The starting design was a 117-residue nanobody modelled against an SRPBCC family protein, with all three CDRs and parts of the framework touching the target. Both chains are numbered sequentially, without an antibody numbering scheme.

Target sequence: MGDYRQSITVGVPPALLFSYLADVHNLPKYMPRLTSAEPSGGDKVDVTARIDPEDAPEQDVAGEAWIKVVEDGKSLEWGAAGPHDYHGKLHIGPGDTERNATLVVELHTERTEGDQVDRGLQETLSGIKQAAESR

Starting design: DVQLVESGGGVVQPGGSLRLSCVASGYTFMIVLMGWYRQAPGKEREKVAHIYFDGKIDYADSAKGRFTISRDESKNTVYLQMNSLRPEDTAAYYCRALLFTSPDDYWGQGTLVTVSS

Co-folded model of the target and the binder:
Amino acid sequence: MGDYRQSITVGVPPALLFSYLADVHNLPKYMPRLTSAEPSGGDKVDVTARIDPEDAPEQDVAGEAWIKVVEDGKSLEWGAAGPHDYHGKLHIGPGDTERNATLVVELHTERTEGDQVDRGLQETLSGIKQAAESR
Amino acid sequence: DVQLVESGGGVVQPGGSLRLSCVASGYTFMIVLMGWYRQAPGKEREKVAHIYFDGKIDYADSAKGRFTISRDESKNTVYLQMNSLRPEDTAAYYCRALLFTSPDDYWGQGTLVTVSS
């Protein structure tokens, strides 16, 4: 069992960061393979991903994800539909000023994975930072 | 950020069977697809099978009816069951993964399948 946690400072106020992340239409801005995301009732999100396999024509894959507000203004969870509960938890808190936010990601896994997980989490956080700061 | 390790290749006679495995490790959050590709000597790499995160499966024409792709409950391991093997199936077989969170393609180092008498 492994628990992974990374954090980053985002140069927007916490309330704005939460609103940005809670709006599923922003997912394609920081999820590079997503081309669309639309709410589809409750916590469900209909997504489309563009797949461009090296030796095959470009194609779109439709699927279902979910996003859940765990604590309004403070925390979210999101993941993909499937038989396993492999998901990300996001926590939003104050930064060192009211103009900044601290964004924390947690990932729970049944396996111990090492440094690649931490690097992947930091890349995801950096993508969110860039998108949110450029909105 | 993802490592893929294939296993299960070997030498088999025509009509035989092999089962390939590919284990993904590292940052495997929200895999869009995992799949198998192959490359015979002097040929271009070609798709064999894909399995998508929603469970949809896609086979190349050459694999239909003989090969089966499947995934374990963790979604970290994908298998290719190859039955009724022919000399034309001789190739290096590669695992591939794509993630929602990365524009990069992830490939394993490959496992060799040789079908000969």

In CDR1, Y27 lay against the target's helix at G120, L121 and T124, and F29 against its W78, Y86 and L107. CDR2's Y52 and F53 rested on the target's strands around V47 and V61. CDR3 gathered around the target's M31 to L34 loop, its backbone hydrogen-bonding to R33. All structures and binding effects described here were computed, and none was measured.

Predicted affinity following D54N, in CDR2, turned out higher. The aspartate had only grazed the target's V61, A62 and G63, whereas the asparagine hydrogen-bonded to the backbone of A62. An amide can donate a hydrogen bond, which a carboxylate cannot, and that probably suited this strand. This design became the baseline.

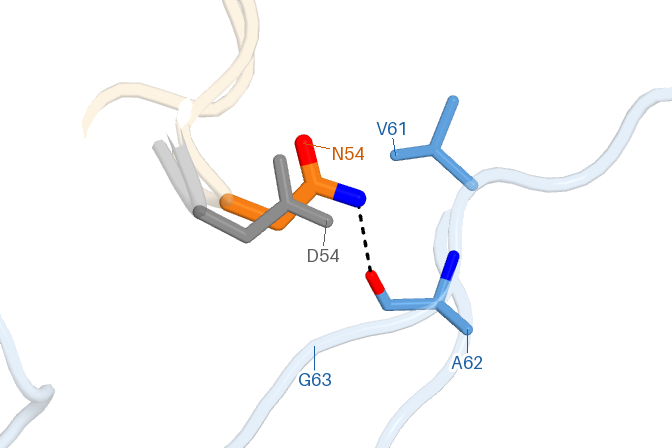
D54N beside the target's V61, A62 and G63, with the old side chain gray, the new one orange and target residues blue. Each close-up shows one of several predicted models, with close polar atoms joined by dashes; only those that persist from model to model count as bonds in the text.

After F29L, the computed affinity was about the same, and the baseline stood. The phenylalanine had touched the target's W78, Y86, H87 and L107, while leucine kept only Y86. A smaller hydrophobic residue apparently sufficed here, though the contacts do not explain why the loss cost so little.

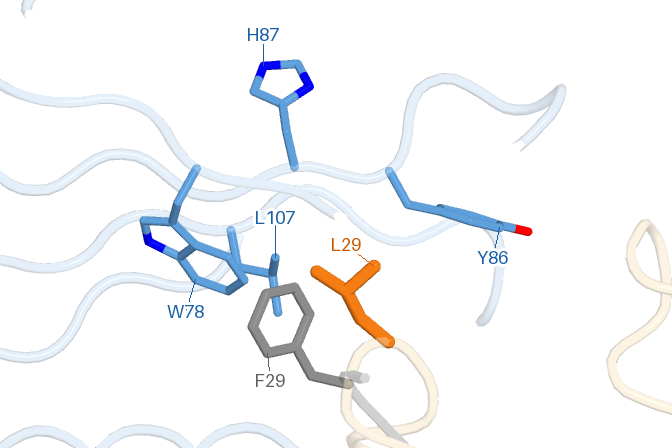
F29L with the target's W78, Y86, H87 and L107.

With F53R and L98F in place, the target was predicted to be engaged far worse than by the baseline, and both were dropped. In CDR2, F53 had covered the target's V47, V61 and G63, and in CDR3, L98 had lain against its R33 and I51. The variant could not be placed reliably, so its contacts are unknown and neither edit can be singled out.

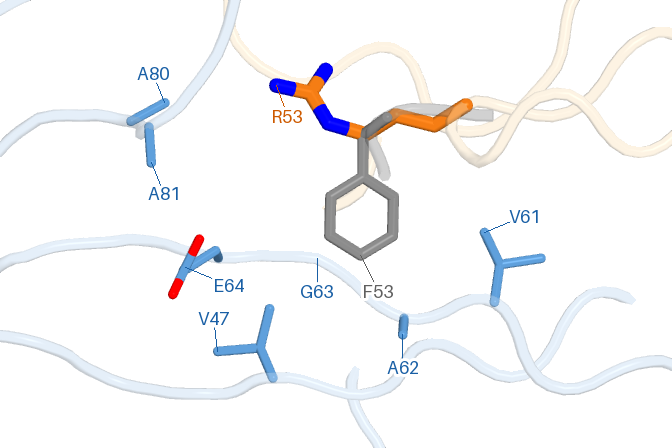
F53R near the target's V47, V61, G63 and A80.

With L33W applied, modelled binding was greatly reduced, and the edit was discarded. This CDR1 leucine had sat against the target's I51. No trustworthy pose emerged with tryptophan, so I can only suggest that the indole was too bulky for the space.

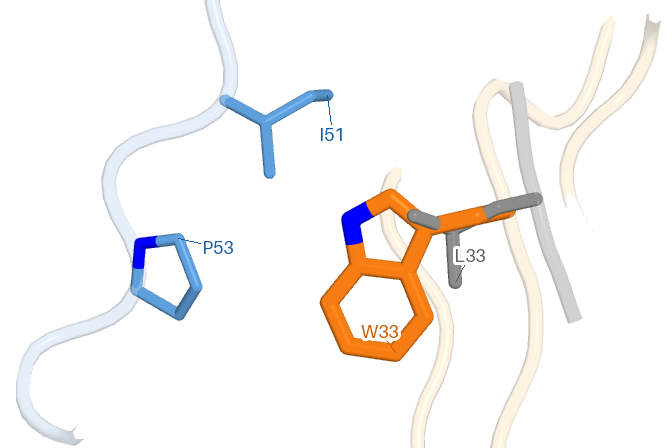
L33W with the target's I51 and P53.

The T28F variant looked, by prediction, like neither a better nor a worse binder than the baseline, and was not kept. The threonine's hydrogen bond to the target's Y86 gave way to ring contacts with its W78, G88, L90, V105, L121 and T124. But the pose shifted, and the binder's Y27 lost its hold on the helix. One aromatic contact seems to have been traded for another.

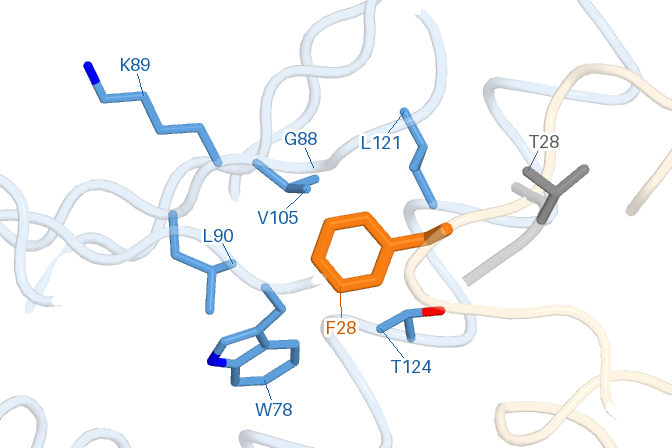
T28F among the target's W78, L90, V105, L121 and T124, with the old binder laid onto the new pose.

When introduced together, F53R and L98S severely impaired predicted binding, leaving the baseline unchanged. Again there was no dependable pose. Both failed pairs put a charge where F53 had covered a nonpolar patch, which makes the arginine a suspect, but both also removed L98.

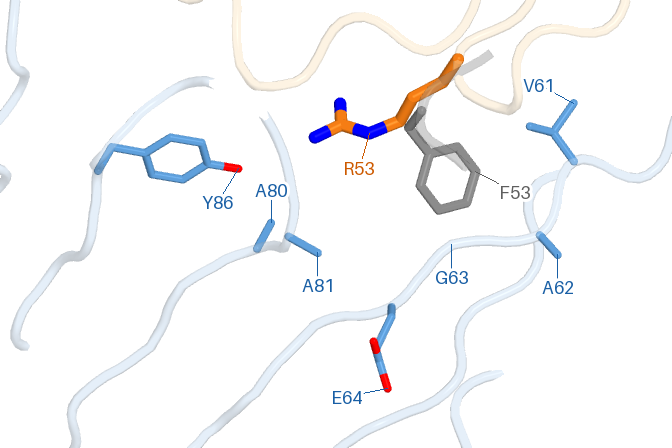
F53R near the target's V61, G63, E64 and Y86.

Computed affinity following D105E, in CDR3, turned out higher. The aspartate had formed a salt bridge with the target's R33 while lying close to its acidic D52. Glutamate gave up that bridge and hydrogen-bonded to the backbone of the target's E54, though it was now near that residue's negative charge. The extra methylene may have allowed a better fit, but charge alone does not explain the gain. The edit joined D54N in the baseline.

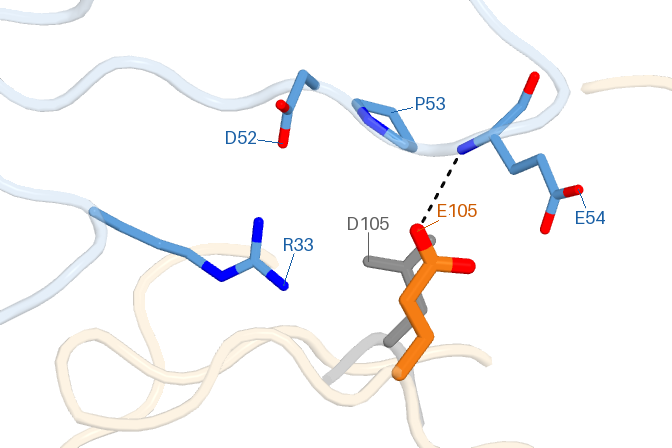
D105E with the target's R33, D52, P53 and E54.

After L33M, the predicted affinity was essentially the same, and the baseline did not move. Leucine had touched the target's I51 and P53, and methionine kept I51. A flexible chain of similar size presumably fitted where tryptophan had not.

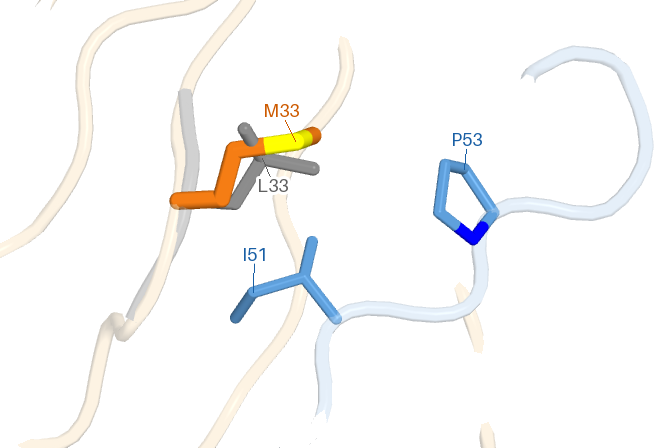
L33M with the target's I51 and P53.

With T101R in place, the modelled binder engaged the target far worse than the baseline did, and the edit was rejected. This CDR3 threonine had nestled against the target's M31, whereas arginine formed a salt bridge with its E123. Meanwhile the binder's Y27, F29 and M30 lost contacts with the target's T124, L107 and W78, respectively. The ion pair apparently could not make up for the lost packing and a disturbed CDR1.

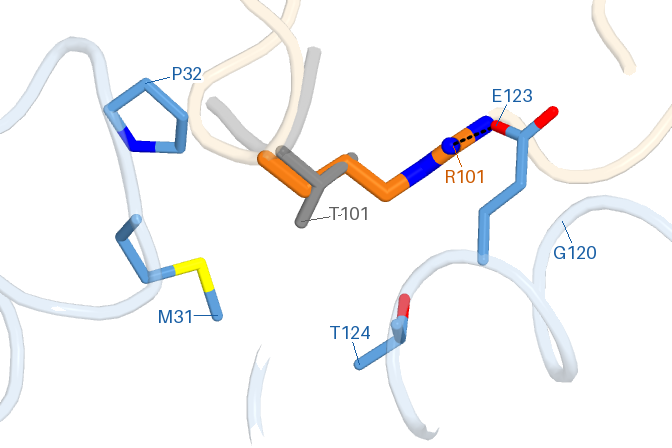
T101R with the target's M31, P32, E123 and T124.

With V32F applied, predicted binding was reduced, so valine stayed. It had touched the target's I51, and phenylalanine added A49 and V61. Elsewhere, the binder's framework residues D1 and K47 lost contacts. The larger ring may have nudged the whole domain out of its preferred seat.

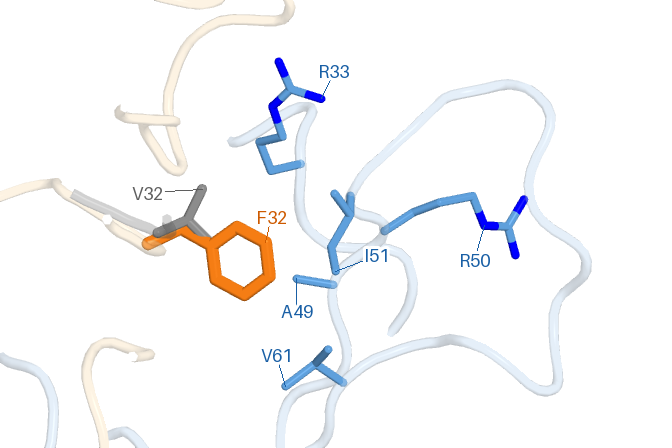
V32F with the target's A49, I51 and V61.

The F53L variant looked like a far worse binder than the baseline in the prediction, and was set aside. Leucine kept only the target's G63, losing V47 and V61, and the binder's F29 and M30 also lost contacts. With position 53 changed alone, hydrophobicity was evidently not enough. A broad, flat ring probably suits this surface, where glycine leaves the strand exposed.

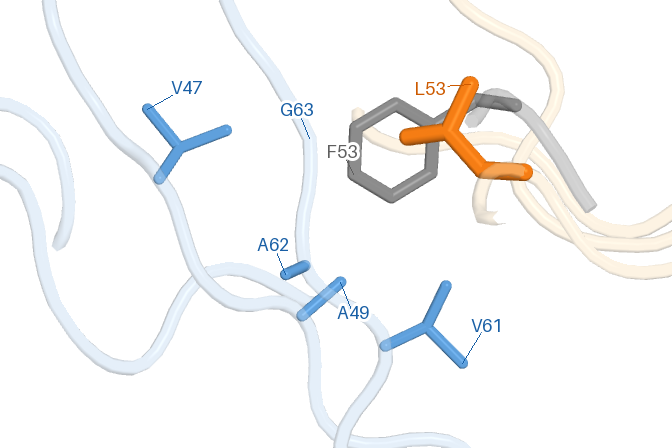
F53L with the target's V47, V61 and G63.

When introduced into the baseline, L33M and P103T together improved predicted binding, and both were carried forward. Methionine again kept the target's I51 and lost P53, while threonine, like proline, hydrogen-bonded through its backbone to the target's R33. Elsewhere, the binder's D58 gained a hydrogen bond to the target's Q59. Since L33M alone had been neutral, P103T probably made the difference, by itself or with the methionine. Removing proline may have let CDR3 relax, but the local contacts show no clear cause.

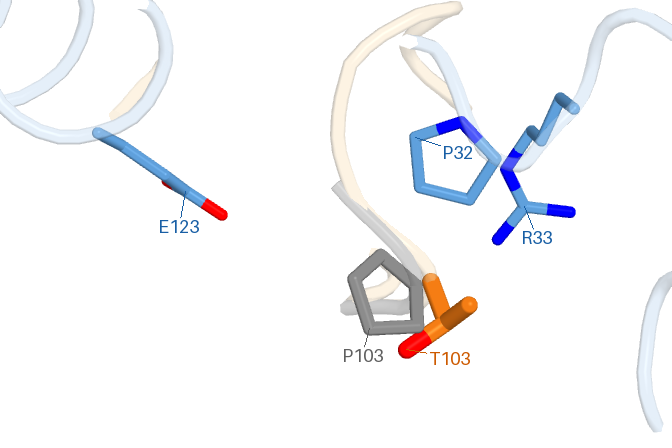
P103T with the target's P32, R33 and E123.

Modelled affinity following Y27H turned out lower, and tyrosine was retained. Both rings lay on the target's G120 and L121, but histidine hydrogen-bonded to the backbone of G120, whereas tyrosine had reached T124. The shorter, more polar side chain was probably a poorer match for this face of the helix.

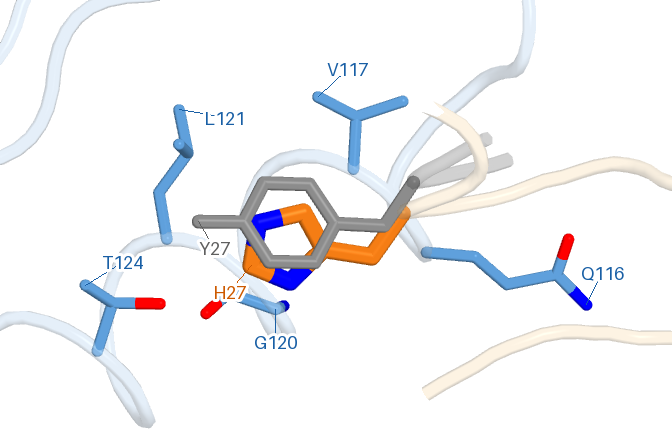
Y27H with the target's G120, L121 and T124.

After S102L, the computed affinity was much lower, and the edit was not adopted. The backbone hydrogen bond to the target's R33 survived, and leucine now pressed against its E123. Placing a bulky nonpolar group against a carboxylate may have cost that charge its hydration, a problem small, polar serine would avoid.

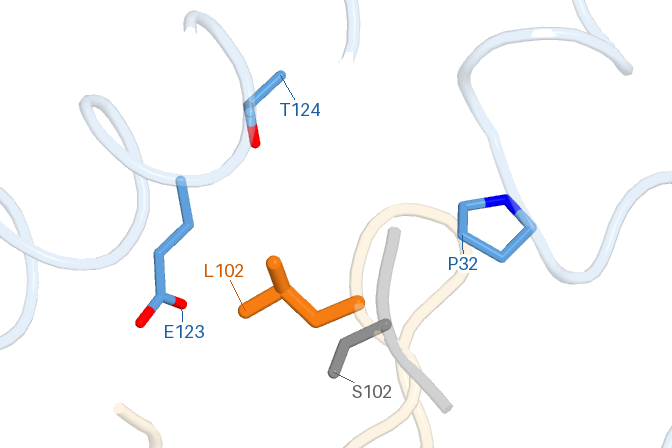
S102L with the target's P32, E123 and T124.

With T101R and E105Y in place, the target was predicted to be engaged far worse than by the baseline, and neither was kept. Arginine lost threonine's snug contact with the target's M31 and this time made no salt bridge, merely brushing its surroundings. Tyrosine gave up the hydrogen bond to the target's E54 and found no lasting partner. T101R had already done badly alone, so the tyrosine's share is uncertain.

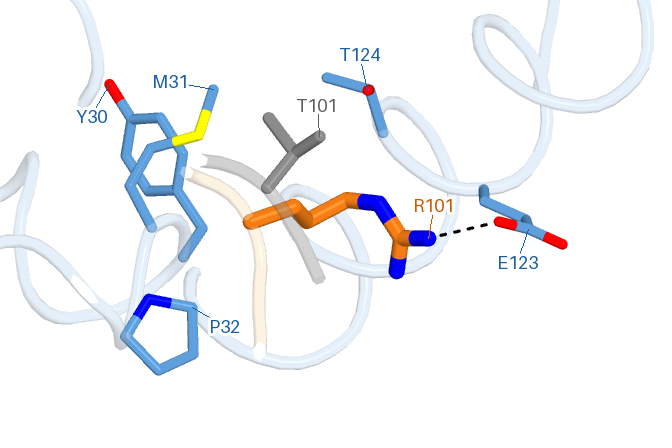
T101R near the target's Y30, M31, P32, E123 and T124.

With G26P and F100Y applied, modelled binding was sharply reduced, and the baseline remained. Proline replaced glycine's backbone hydrogen bond to the target's E113 with contacts to its Q116 and V117, and the binder's neighbouring Y27 came off G120 and L121. Tyrosine kept phenylalanine's backbone bond to the target's R33 and its contact with L34, but exchanged A49 for M31. Either a stiffened CDR1 or a hydroxyl in a nonpolar site could have been responsible.

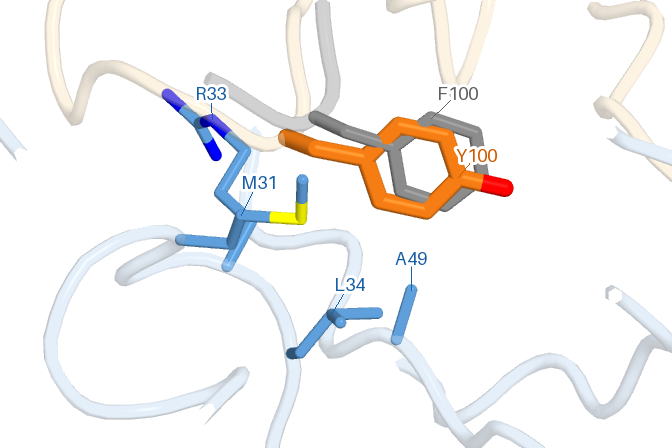
F100Y with the target's M31, R33, L34 and A49.

The best design overall carried L33M, D54N, P103T and D105E. It was predicted to bind far better than the start, although confidence in its modelled interface was only moderate.

Final design: DVQLVESGGGVVQPGGSLRLSCVASGYTFMIVMMGWYRQAPGKEREKVAHIYFNGKIDYADSAKGRFTISRDESKNTVYLQMNSLRPEDTAAYYCRALLFTSTDEYWGQGTLVTVSS

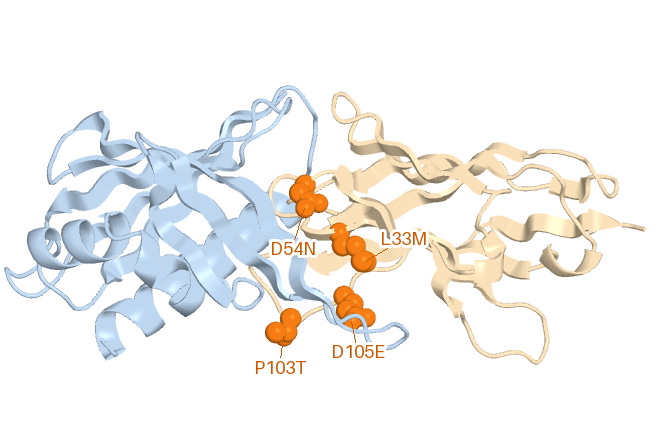
The whole final complex, with the target pale blue, the binder pale orange and the side chains that differ from the start as orange spheres.

For this target, the predictions favor an interface built on the binder's aromatic residues and CDR3 backbone. The best-supported rings are F53, over the target's V47, V61 and G63, and Y27, along its helix with a hydrogen bond to T124. F100 covers the target's L34 and A49, though it was never varied alone, while position 29 tolerates leucine. Binder residues 99, 100 and 102 to 104 hold the target's R33 through their backbone, with small polar side chains favored at 101 to 103. Asparagine at 54 and glutamate at 105 are preferred, each reaching the target's backbone.

The predictions argue against large aromatics at binder positions 32 and 33, where valine and leucine or methionine, respectively, suit the target's I51. They also disfavor shrinking the side chains at 27 and 53, and placing arginine at 101 or leucine at 102, even though each can make a new contact with the target's E123.